# Shaping a minibinder for methionine sulfoxide reductase B1

The target was the chloroplastic peptide methionine sulfoxide reductase B1 of Arabidopsis thaliana, an enzyme that repairs oxidized methionine. Its binder site spanned several strands and their neighbouring loops.

Target sequence: EAEKNEFASLSENEWKKRLTPEQYYITRQKGTERAFTGEYWNSKTPGVYNCVCCDTPLFDSSTKFDSGTGWPSYYQPIGNNVKTKLDLSIIFMPRQEVVCAVCNAHLGHVFDDGPRPTGKRYCLNSAALKLNALEKTRD

Starting minibinder, 67 residues: MDFDKMSKLEQMLYLKARMNMRLKRRFLARRLRRLRRERRRKGGKGDPELERRIRTKEEVRDFFDSP

On the target, the site included nonpolar loop residues (W71, I90, F92, M93), an acidic loop (D112, D113) and the strand arginines R95 and R121. All structures and effects described here came from computation, not from experiment. Each design was made from, and compared with, the best one so far, called the parent.

## Helix 3 and the helices before it

M12L+F63I+F64Y+D65S ranked lower than the starting binder. Neither molecule could be placed reliably on the target, so contacts offered no explanation.

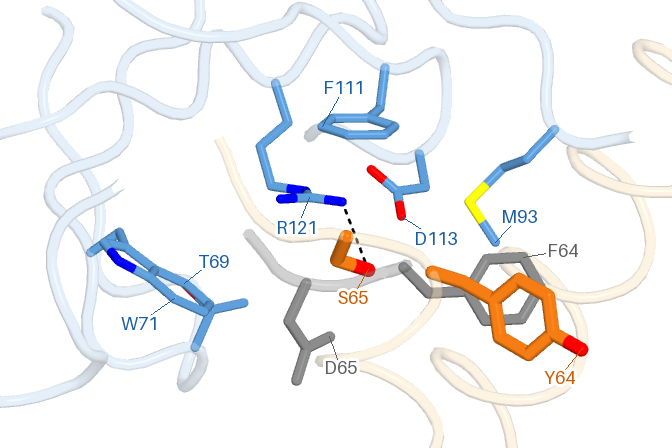
Binder edits D65S and F64Y (old side chains gray, new ones orange) are shown with target residues in blue, including W71, M93 and R121. Throughout, dashed lines are the polar contacts of just the one model drawn; the description keeps to bonds found in a majority of the models.

F63I+D65S+S66P also scored below the parent. These edits removed an aromatic ring and a negative charge and restricted the tail's backbone, but the binding mode remained undefined.

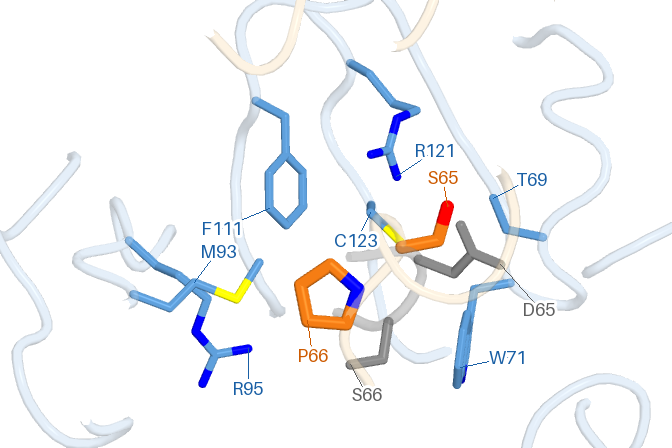
S66P and D65S appear with target T69, W71 and R121.

L13Q+R55E+F63Y+D65S probably ranked lower. Again, there was no dependable complex to interpret.

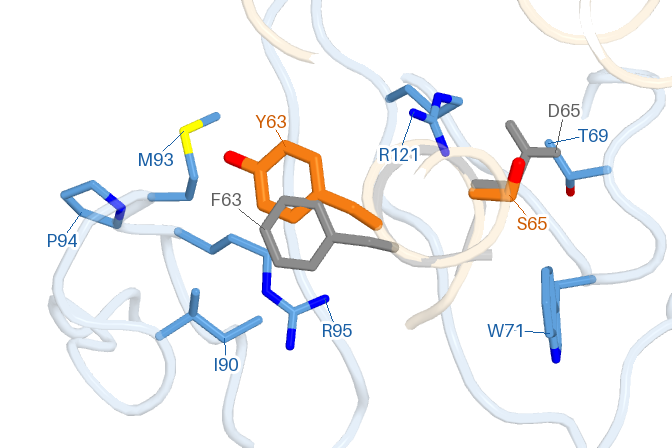
F63Y and D65S are drawn with target I90, M93, R95 and R121.

M12L+M21T+D65S was predicted to strengthen binding and became the parent. The binder now had a defined position: L12 in helix 1 lay against target M93, T21 in helix 2 met target D113, and the S65 backbone in helix 3 hydrogen-bonded to target R121. A small polar threonine may have suited the acidic loop better than methionine. However, this was also the first design to leave binder F63 alone, so M21T could not be credited by itself.

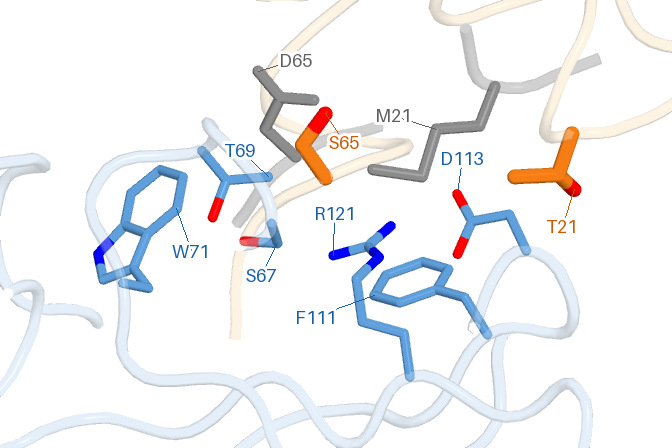
D65S and M21T are shown with target T69, D113 and R121.

## The tail and the nonpolar loops

R25K+S66W+P67Y scored far below the parent, and the binder's placement became uncertain. Binder R25 had formed a salt bridge with target D113 and a hydrogen bond to the backbone of target S67. In the tail, S66 had rested on target W71, while P67 had nestled among target T32, W71, G108, C123, L124 and N125. Two large aromatics may not have fitted there, and lysine may not have reproduced arginine's hydrogen bonding.

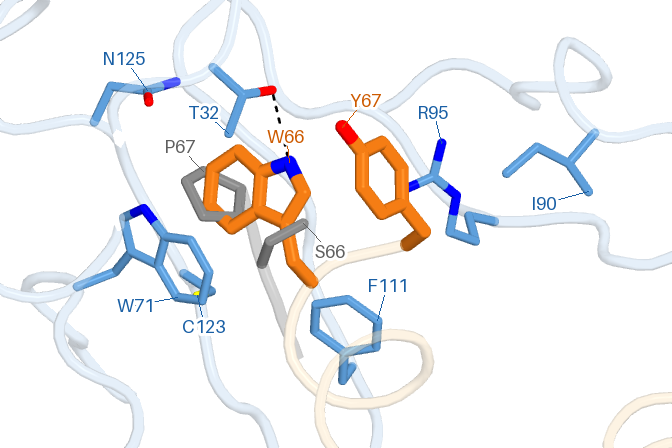
S66W and P67Y appear with target T32, W71, C123 and N125.

With L12R+L13Q+L23E+S66A, the design probably ranked lower. A66 still touched target W71, and helix 2 gained contacts with target F111, D112 and D113, although E23 made none. However, R12 lost leucine's contact with target M93, Q13 found no lasting partner, and binder K16 and F63 lost contacts along the target's I90–M93 loop. Those losses may have outweighed the gains.

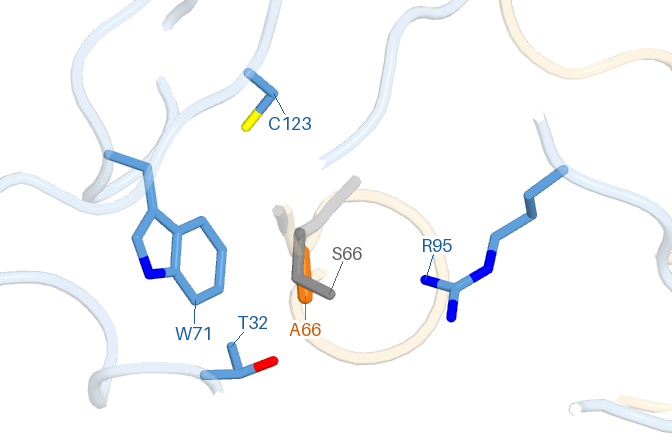
S66A is shown with target T32, W71, R95 and C123.

L13Q+K57V+D62N+F63Y ranked higher, and all four edits were carried forward. Y63 kept phenylalanine's packing against target I90, M93 and R95 and its backbone hydrogen bond to R95. It added a bond to the M93 backbone, as tyrosine's hydroxyl allows. In helix 1, Q13 and L9 settled against target F92, and L12 shifted from target M93 to I90 and F92. V57 and N62, in helix 3, made no persistent contacts. Fuller coverage of the nonpolar loop was a plausible cause, though no edit was isolated.

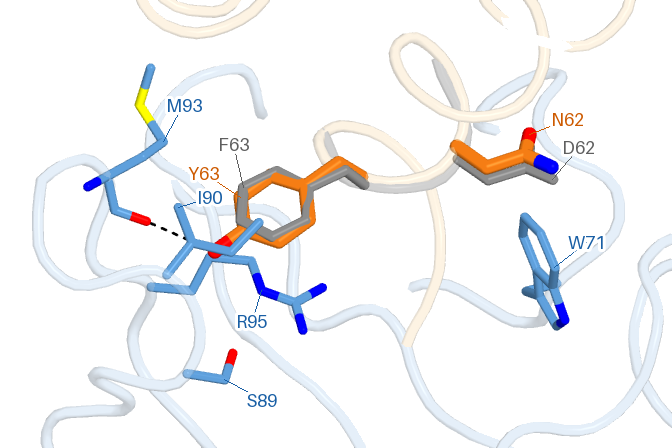
F63Y and D62N are drawn with target W71, I90, M93 and R95.

## Helices 2 and 3 across the site

R22N+R25E+P67V was predicted to weaken binding greatly, and no reliable complex emerged. Both helix 2 arginines had engaged target D113, so removing them and adding a glutamate probably turned attraction into repulsion. Valine also replaced the proline that had packed against target W71 and bonded through its backbone to target T32.

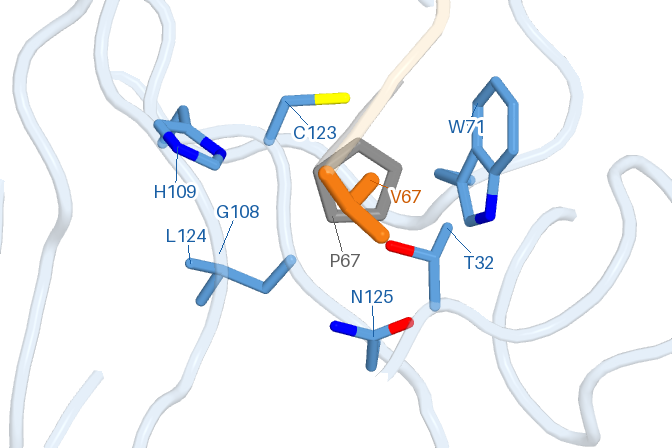
P67V appears with target T32, W71, C123, L124 and N125.

Q13W+R25K+Y63K+F64A ranked far lower and likewise left the binder without a settled position. Q13 had touched target F92, and both aromatics in helix 3 had covered target M93. Removing those rings sacrificed nonpolar surface and may have put a lysine near the positive target R95. R25K had now appeared in two large setbacks, hinting that charge alone was insufficient there.

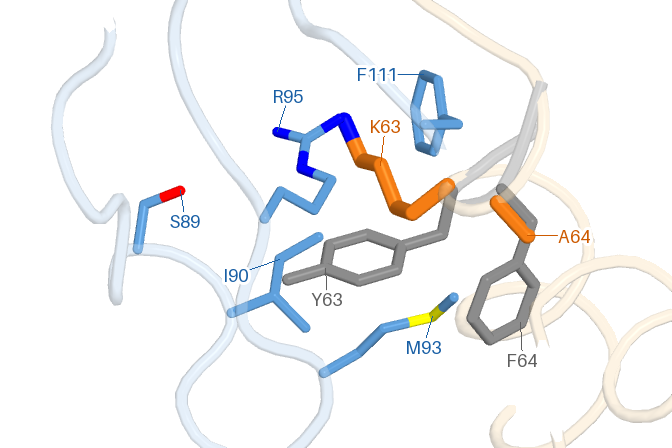
Y63K and F64A are shown with target I90, M93, R95 and F111.

L12K+K16M+Y63E+F64L scored about level with the parent, which was retained. L64 preserved the packing on target M93 and the backbone bond to target R121. E63 still lay against target I90 and M93 but lacked tyrosine's hydrogen bonds. In helix 1, K12 moved to target M93, and M16 touched target F92 without lysine's hydrogen bond. Binder L9 lost its contact and P67 its hydrogen bond, while T21 gained target F111. The contacts did not readily explain why these losses cost so little.

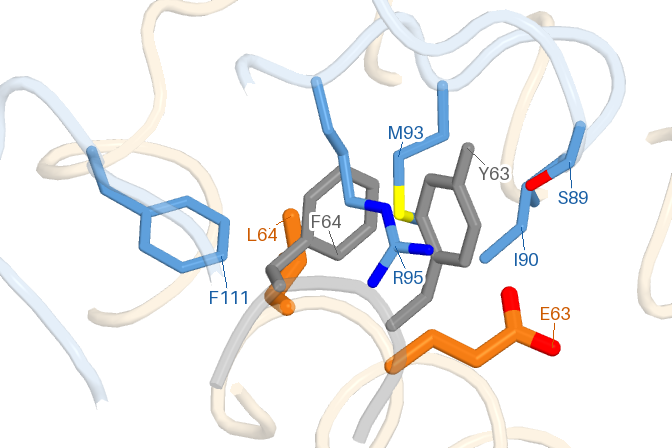
Y63E and F64L are drawn with target I90, M93, R95 and F111.

## The two faces of helix 2

The single edit L23E was predicted to improve binding and was carried forward. Neither leucine nor glutamate at this helix 2 position held a contact with the target, so direct interactions did not explain the gain. Glutamate might have suited a solvent-facing position or stabilized this arginine-rich helix. Its earlier presence in a design that probably ranked lower showed how a useful edit could be hidden within a group.

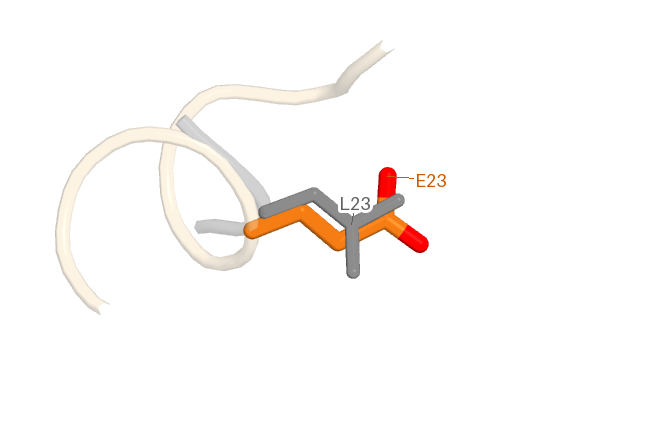
L23E is shown on the binder, with no target residue near enough to draw.

Q13L+E23L+K24I+Y63L scored below the new parent. L13 still met target F92, while L23 and I24 made no stable contacts. L63 kept target I90 and M93 but lost R95 and tyrosine's hydrogen bonds, and binder K16 let go of target F92 and M93. Both the looser hold on this loop and the reversal of L23E could have contributed.

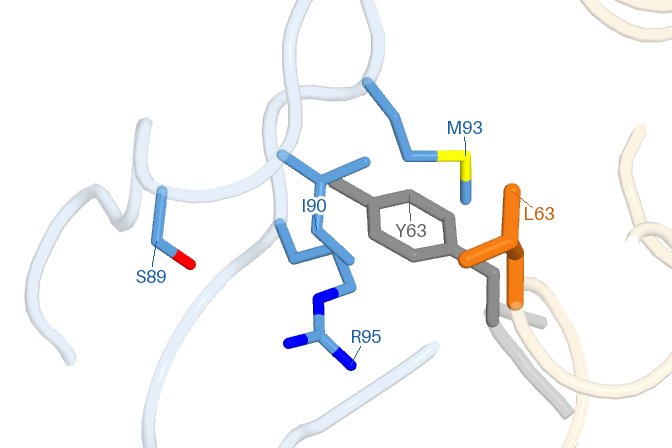
Y63L appears with target S89, I90, M93 and R95.

For R22Y+R25E+N62P+S66V, binding was predicted to be severely impaired, and the binder could no longer be positioned with confidence. Once more, both arginines facing target D113 were gone. Proline may also have distorted helix 3, and branched valine may have fitted poorly where S66 had met target W71.

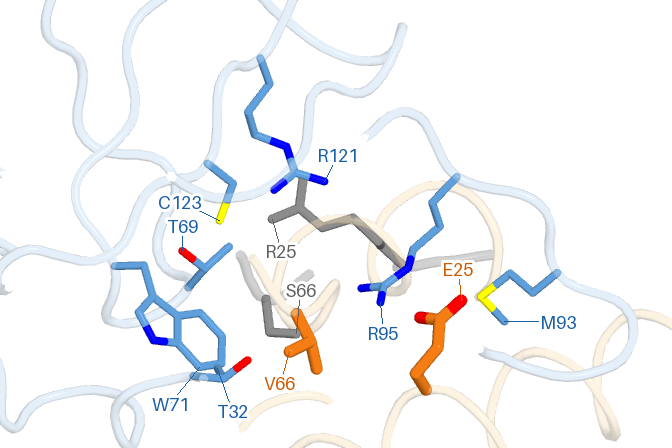
S66V and R25E are shown with target T69, W71 and R121.

R22N alone ranked far below the parent. R22 had lain against target D113 and hydrogen-bonded to its backbone, whereas N22 only grazed that residue. The shorter, neutral asparagine presumably lacked both the reach and the charge suited to the acidic loop. This design isolated the importance of R22, which the grouped edits had only suggested.

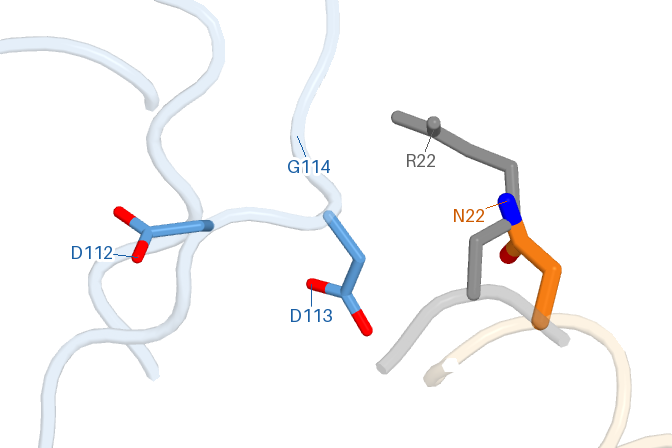
R22N is drawn with target D112, D113 and G114.

## Helices 1 and 3 at the nonpolar loop

K16F was predicted to weaken binding. Lysine had laid its chain against target M93 and hydrogen-bonded to the backbone of target F92. Phenylalanine kept neither contact, and binder L9 and L12 also lost their packing, although Y63 gained a hydrogen bond to target R95. Since flexible methionine had been tolerated here within a group, the rigid ring's shape may have mattered as much as the missing bond.

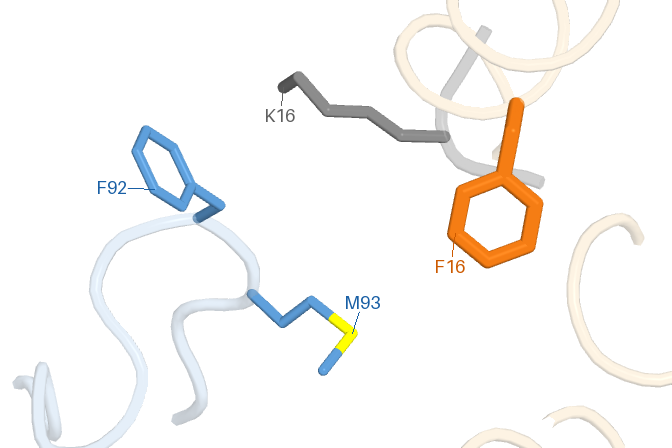
K16F appears with target F92 and M93.

K16E+R22K+F64Y+S66A scored far below the parent. Y64 and A66 kept their predecessors' contacts. E16 still touched target M93, and K22 target D113, but each lost its hydrogen bond to the target backbone. Binder Y63 also lost its bonds to target M93 and R95. With most packing preserved, the missing hydrogen bonds were a plausible cause, though no single edit could be blamed.

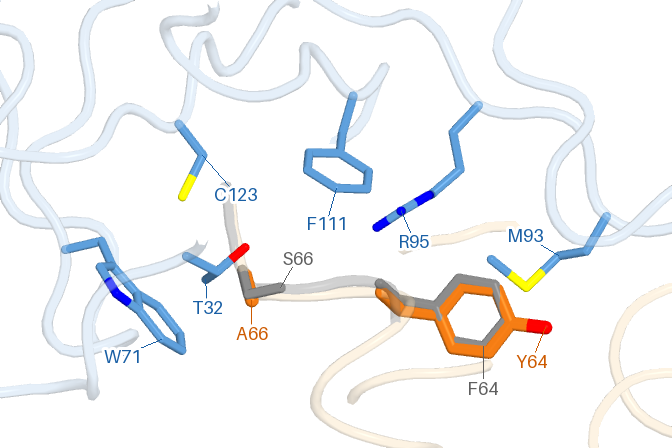
S66A and F64Y are shown with target W71, M93, R95 and F111.

## The whole interface

The best design was the parent established by L23E. It carried M12L+L13Q+M21T+L23E+K57V+D62N+F63Y+D65S and ranked far higher than the start, with an interface predicted at moderate confidence.

Final sequence: MDFDKMSKLEQLQYLKARMNTREKRRFLARRLRRLRRERRRKGGKGDPELERRIRTVEEVRNYFSSP

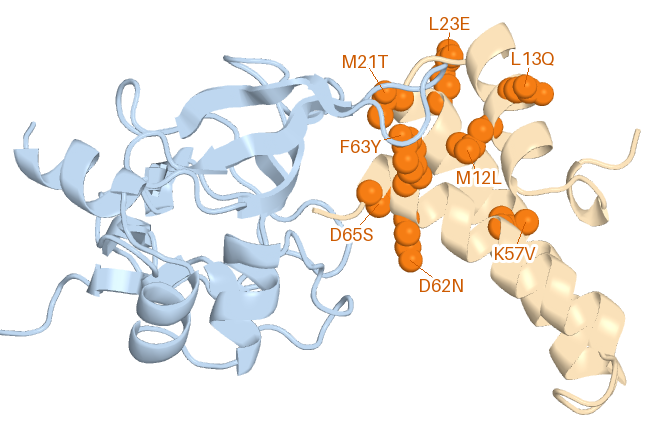
The final complex is shown with the target pale blue, the binder pale orange and side chains that differ from the start as orange spheres.

At the target's acidic loop, the predictions favored arginines at binder positions 22 and 25, beside a small polar T21 that hydrogen-bonded to target D112. The evidence was clearest for R22, but every design that replaced either arginine, even with lysine, ranked far lower. Away from the target, position 23 favored glutamate over leucine.

Around target I90, F92 and M93, the predictions favored packing from binder L9, L12 and Q13, a long flexible side chain such as lysine at 16, and a tyrosine at 63 that could both pack and hydrogen-bond. Position 64 suited a sizeable nonpolar residue, with its backbone and that of S65 bonding to target R121. The favored tail stayed compact, with binder S66 and P67 against target W71. The changes to avoid were loss of the helix 2 arginines, phenylalanine at 16 and, on the weaker evidence of grouped edits, negative charge at 16 or 25 and bulky aromatics in the tail.